Antibody mutations against the transcriptional regulator YjiE

The target, the HTH-type transcriptional regulator YjiE from Pseudomonadota, possibly as a single domain: MNFSWLDDFLALDSTGNFSRAAEMRHMTQPAFGRRIKSLEEWIGTELFDRSTHPIRLTVAGEWFRTTATELLEQIAKVPGEARRIAQATSSSLPFAATHALSFTFLPGWLQKFDALTTGGT

The starting antibody Fv: VH: QVQLVQSGAEVKKPGSSVKVSCKASGGTLNDYTVSWVRQAPGQGLEWMGGIYPLFDATNYAQKFQGRVTITADESSAYMELSSLRSEDTAVYYCATGNEEAGEYALGYWGQGTLVTVSS VL: DIQMTQSPSTLSASVGDRVTITCRASQNIERLLAWYQQKPGKAPNLLIYKDNTLRTGVPSRFSGSGSGTEFTLTISSLQPDDLATYYCQQSGSRYTFGQGTKVEVK

The site spans a helical stretch carrying F18, S19, R20 and E23, another running from Q29 to E40, and loop residues N17 and R50 to H53. Target residues have no prefix, while H: and L: mark the antibody's heavy and light chains, each numbered sequentially. All structures and binding effects here come from computation, not experiment. Each trial mutates the template, the best design so far, and is compared with it.

Q: In CDR-H2, H:Y52 rests against F18 and H:N59 against H53. What happens with H:Y52F and H:N59A?

A: The pair is predicted to diminish binding. H:F52 keeps the F18 contact, but H:A59 leaves H53 and only grazes S51, and H:E103 loses a hydrogen bond to Q29. Either the missing hydroxyl or the missing amide could be responsible.

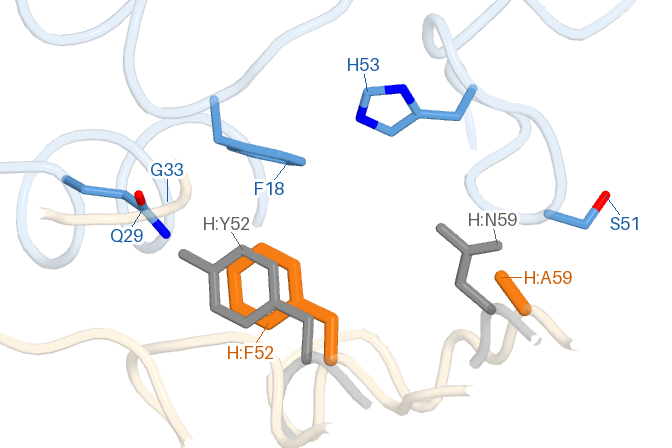
H:Y52F and H:N59A near F18, Q29, S51 and H53, with old side chains gray, new ones orange and target residues blue. The close-ups each come from a single predicted structure, whose polar contacts are dashed; the text counts only contacts that most of the models share.

Q: H:L54 lies along G33, R34 and K37, with a backbone hydrogen bond to K37, and H:F55 nestles among F18, G33, I36, K37 and R50. How do H:L54F and H:F55R fare?

A: The variant is a far poorer predicted binder and cannot be placed reliably. Arginine probably suits neither the hydrophobic surface nor the positive charges of K37 and R50, though the bulkier H:F54 may also interfere.

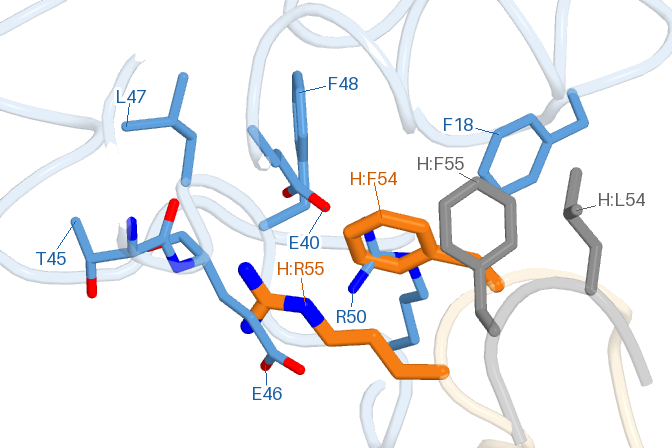
H:L54F and H:F55R, overlaid on the earlier pose, near F18, E40, F48 and R50.

Q: H:G102 in CDR-H3 just brushes S19 and Q29. What does H:G102N do?

A: It is predicted to diminish binding sharply, and the pose becomes uncertain. In this template, the loop may have trouble accommodating a side chain there.

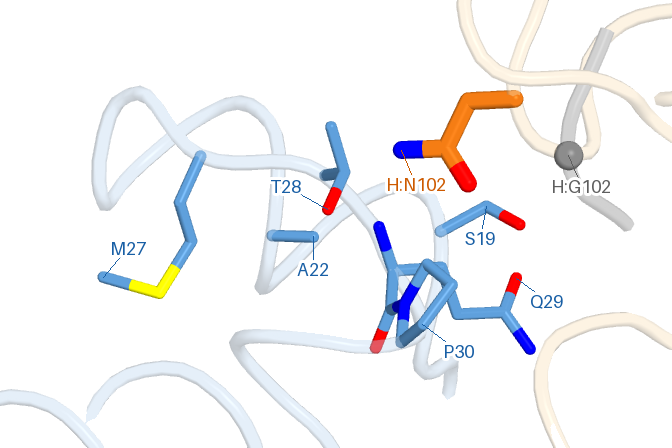
H:G102N near S19, A22, Q29 and P30.

Q: L:E30 in CDR-L1 forms a salt bridge with R20. How does L:E30D compare?

A: Predicted binding is about the same, and the template stays. The salt bridge survives, suggesting that the flexible arginine can reach an acid of either length.

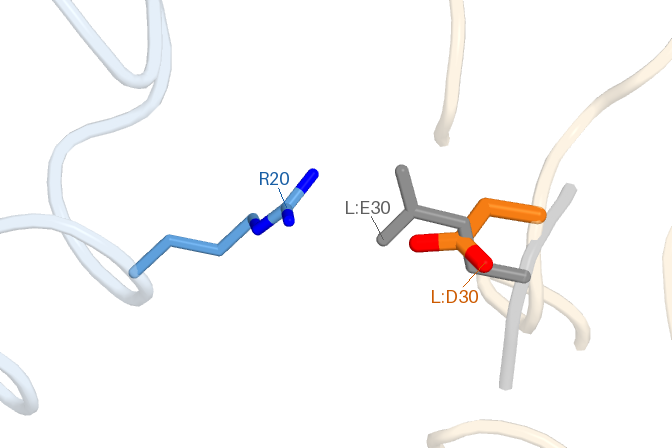
L:E30D beside R20.

Q: H:N59 touches H53, and L:K50 in CDR-L2 forms a salt bridge with E23. What follows from H:N59L with L:K50Y?

A: This variant is predicted to bind more weakly. H:L59 spreads over S51, T52 and H53, and H:E103 gains contact with F18, but L:Y50 has no lasting partner. Losing the charge pair may outweigh the added packing, although neither mutation is tested alone.

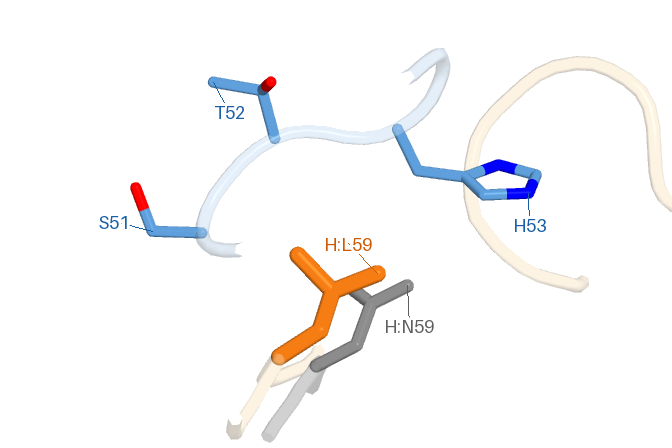
H:N59L beside S51, T52 and H53.

Q: H:E103 in CDR-H3 lies against Q29 and hydrogen-bonds to it, with backbone hydrogen bonds to both S19 and Q29. What is the effect of H:E103Y?

A: The result is far inferior by the score, with no dependable pose. A large, uncharged ring is probably a poor fit for this closely hydrogen-bonded spot.

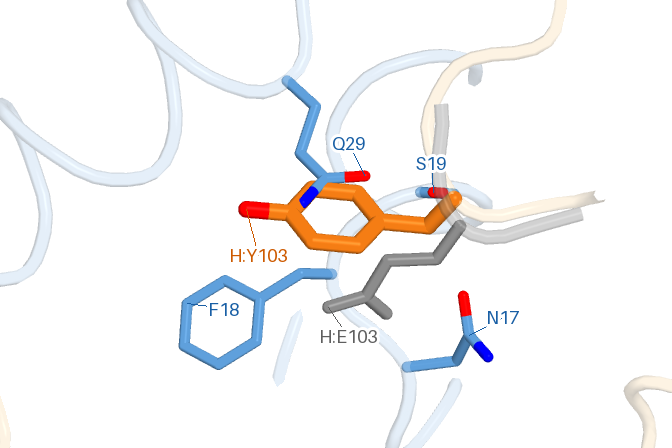
H:E103Y, overlaid on the earlier pose, near N17, F18, S19 and Q29.

Q: H:G102 skims S19 and Q29, while L:G92 in CDR-L3 has no stable target contact. What if H:G102N is combined with L:G92I?

A: Together they are predicted to boost binding, and both enter the template. H:N102 settles against Q29 and L:I92 lightly touches R20, while H:E103 loses its backbone hydrogen bond to Q29. Since H:G102N alone does badly, L:I92 evidently changes how it is tolerated, perhaps by steadying the neighbouring loops. Whether L:G92I would help alone is unknown.

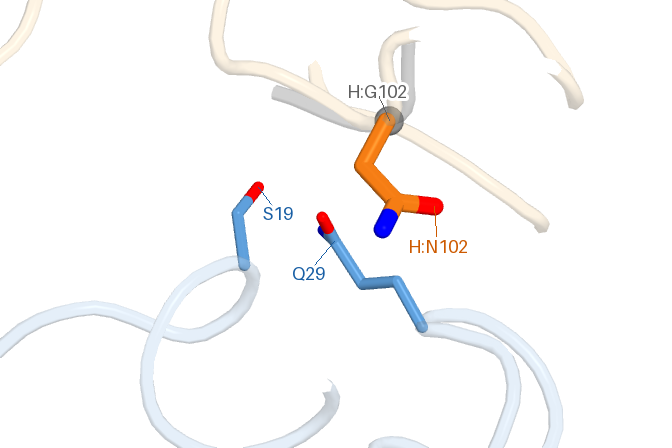
H:G102N beside S19 and Q29.

Q: H:Y32 in CDR-H1 covers Q29 and P30. How does H:Y32H fare?

A: Predicted binding is much weaker, and the model finds no clear placement. The smaller, more polar ring probably covers the proline less well than tyrosine does.

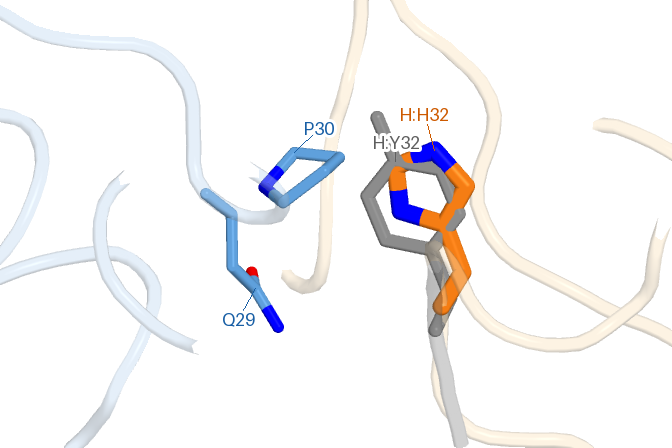
H:Y32H, overlaid on the earlier pose, beside Q29 and P30.

Q: H:N98 makes no regular target contact, L:E30 pairs with R20, and L:R94 in CDR-L3 leans on H53. What comes of H:N98S, L:E30D and L:R94P?

A: They make a far poorer predicted binder. H:S98 stays off the target, L:D30 keeps the salt bridge, and L:P94 loses H53. Hydrogen bonds from H:N59 to the S51 backbone and from H:E103 to Q29 vanish, although H:D31 gains a salt bridge with R34. With L:E30D neutral earlier, suspicion falls on proline distorting CDR-L3 or serine altering CDR-H3.

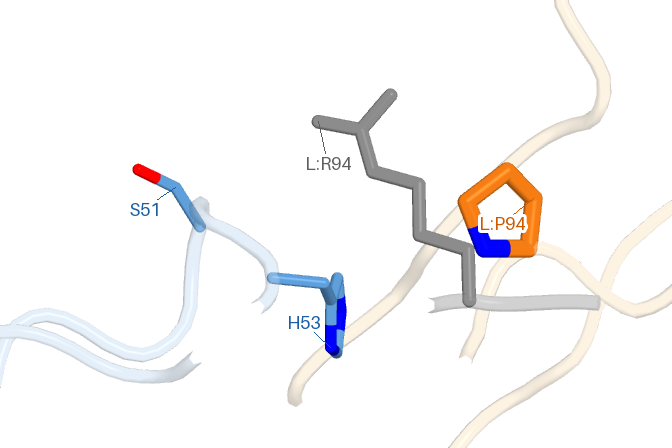
L:R94P near S51 and H53.

Q: H:Y52 contacts F18, and L:K50 pairs with E23. What do H:Y52N and L:K50H do?

A: The variant is predicted to bind far more weakly and has no trustworthy pose. Asparagine gives up an aromatic contact and histidine is mostly uncharged, so either could explain the drop.

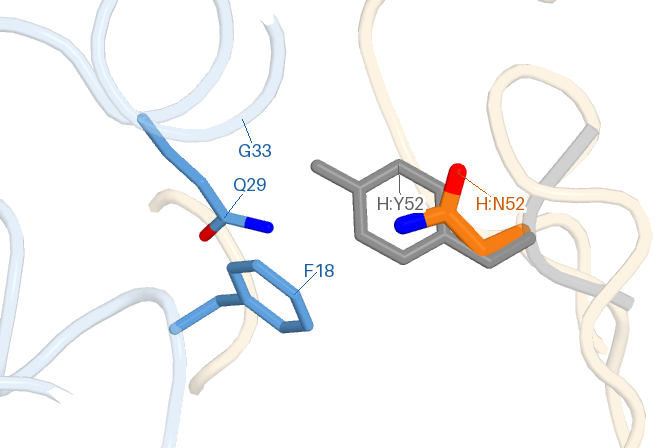
H:Y52N, overlaid on the earlier pose, near F18, Q29 and G33.

Q: H:E103 now packs against and hydrogen-bonds to Q29, with a backbone hydrogen bond to S19. How does H:E103D compare?

A: It is superior by the score and joins the template. H:D103 keeps those contacts and restores the backbone hydrogen bond to Q29, while H:Y104 gains a hydrogen bond to the R20 backbone. The shorter acid probably lets the loop sit closer with its charge intact.

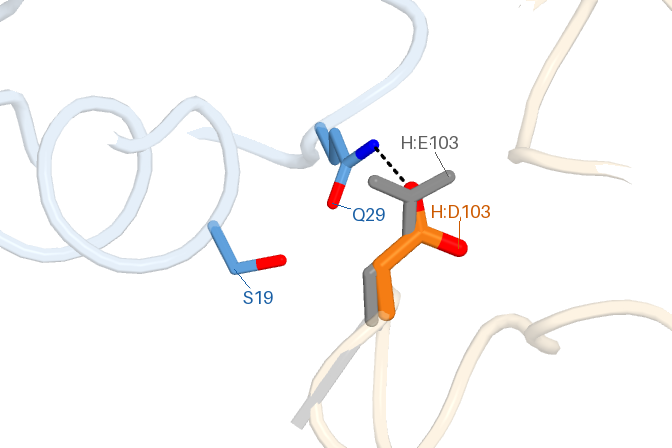
H:E103D beside S19 and Q29.

Q: H:N59 now hydrogen-bonds to H53 as well as touching it, and H:N102 rests on Q29. What happens with H:N59S and H:N102D?

A: They are predicted to diminish binding greatly, leaving the placement in doubt. Serine may be too short to reach H53, and a new negative charge beside H:D103 may unsettle the loop.

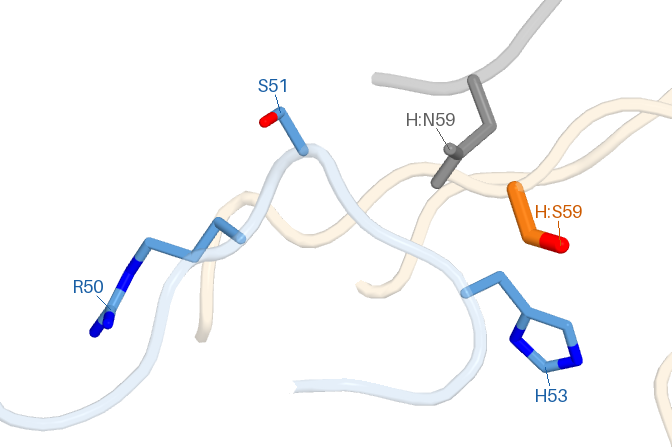
H:N59S near R50, S51 and H53.

Q: H:N102 meets Q29, H:D103 bonds to S19 and Q29, and L:E30 pairs with R20. What is the result of H:N102G, H:D103E and L:E30D?

A: This combination is far inferior by the score. H:G102 only brushes S19, H:E103 touches Q29 without hydrogen-bonding to it, and H:Y104 loses its bond to the R20 backbone. L:D30 retains the salt bridge, so the CDR-H3 reversions are the likelier cause, even with L:I92 present.

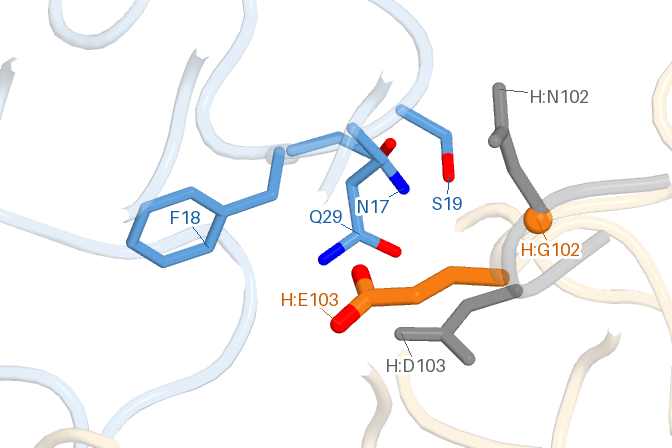
H:N102G and H:D103E near N17, F18, S19 and Q29.

Q: H:N59 hydrogen-bonds to H53, and H:D103 to S19 and Q29. How do H:N59T and H:D103Q perform?

A: Much weaker binding is predicted, without a settled pose. Glutamine adds length and removes the charge, while the short, branched threonine may miss H53. Their effects cannot be separated here.

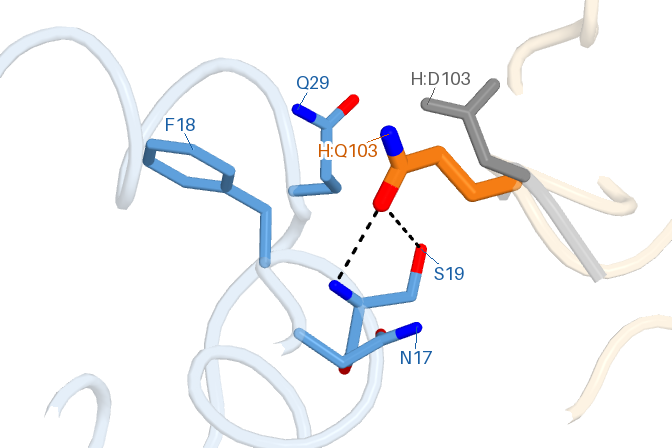
H:D103Q near N17, F18, S19 and Q29.

Q: H:N102 and H:D103 both lie against Q29, and L:S93 grazes H53. What about H:N102T, H:D103S and L:S93T?

A: The variant is a much poorer predicted binder. H:T102 keeps Q29 and adds a hydrogen bond to S19, and L:T93 still grazes H53. H:S103 preserves the hydrogen bonds but no longer packs against Q29, and H:Y104 loses its bond to the R20 backbone. The lost charge and fit may matter, but the contacts only partly explain so large a drop.

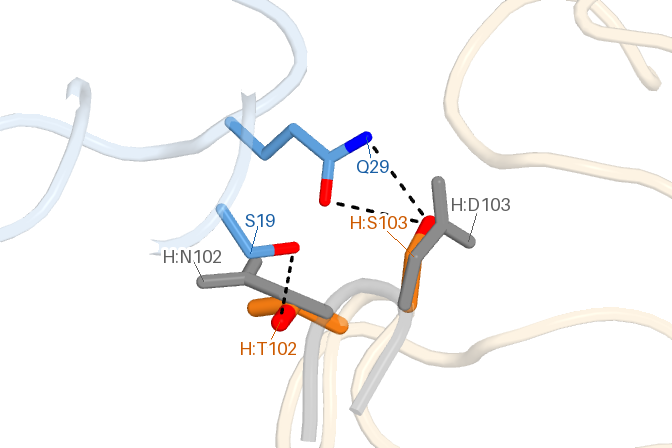
H:N102T and H:D103S beside S19 and Q29.

Q: H:F55 sits among F18, G33, I36, K37 and R50, L:L32 lightly touches R20, and L:R94 contacts H53. What do H:F55Q, L:L32W and L:R94W produce?

A: The trio is predicted to diminish binding severely, and no reliable complex emerges. Glutamine probably fills the hydrophobic patch poorly, and either tryptophan could crowd the interface.

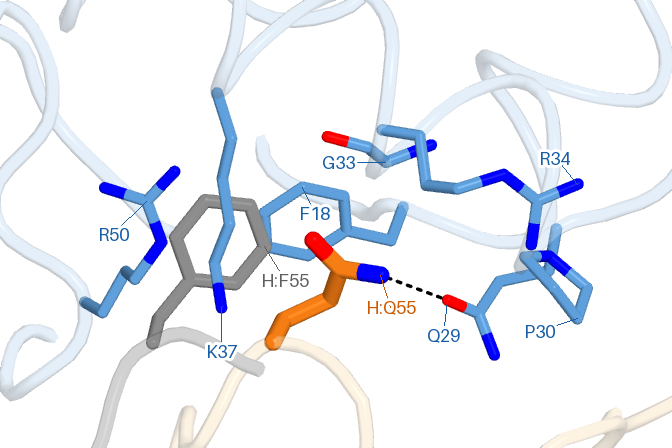
H:F55Q near F18, G33, K37 and R50.

Q: H:T28 in CDR-H1 and L:R31 in CDR-L1 have no consistent target contact, while L:R94 lies against H53. How do H:T28S, L:R31Y and L:R94V fare?

A: This variant is predicted to bind more tightly and becomes the template. H:S28 remains off the target, L:Y31 just reaches R20, and L:V94 keeps the H53 contact. Removing positive charges may ease the approach to a site rich in arginine and lysine, but no single mutation can be credited.

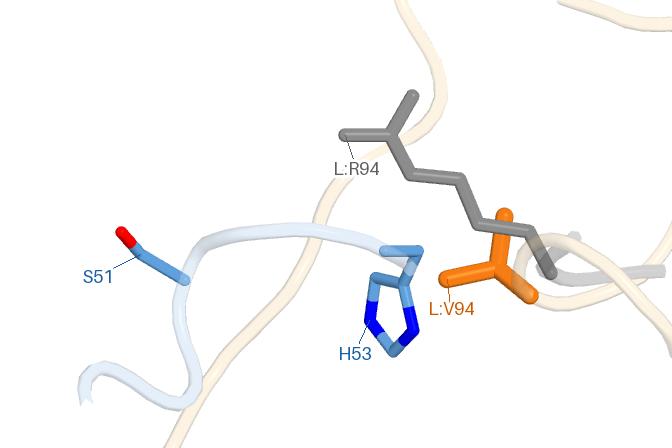
L:R94V near S51 and H53.

The best design overall carries H:T28S, H:G102N, H:E103D, L:R31Y, L:G92I and L:R94V. It is a far better predicted binder than the start, and its interface is modelled with confidence.

Its sequence: VH: QVQLVQSGAEVKKPGSSVKVSCKASGGSLNDYTVSWVRQAPGQGLEWMGGIYPLFDATNYAQKFQGRVTITADESSAYMELSSLRSEDTAVYYCATGNEEANDYALGYWGQGTLVTVSS VL: DIQMTQSPSTLSASVGDRVTITCRASQNIEYLLAWYQQKPGKAPNLLIYKDNTLRTGVPSRFSGSGSGTEFTLTISSLQPDDLATYYCQQSISVYTFGQGTKVEVK

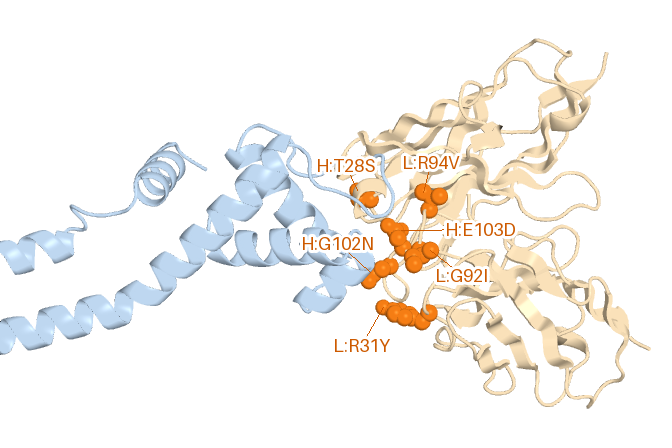
The final complex, with the target pale blue, the binder pale orange and side chains that differ from the start as orange spheres.

The predictions favor hydrophobic cover for the patch around F18, G33 and I36, supplied by H:L54, H:F55 and H:Y52, whose final contacts include a hydrogen bond to Q29. They favor tyrosine at H:32 over Q29 and P30. At S19 and Q29 they prefer a short acid at H:103, beside an asparagine at H:102 that is accompanied by L:I92. H:Y104 lies across S19, R20 and E23 and hydrogen-bonds to the latter two.

Around this core, the favored designs pair an acid at L:30 with R20 and lysine at L:50 with E23. They meet H53 with asparagine at H:59, and valine suffices at L:94.

The clearest things to avoid are tyrosine at H:103, histidine at H:32, and H:G102N without its light-chain partner. Polar or charged residues at H:55, replacements of H:Y52, H:N59 or L:K50, and proline or tryptophan at L:94 also accompany weaker predicted binding, though only ever alongside other mutations.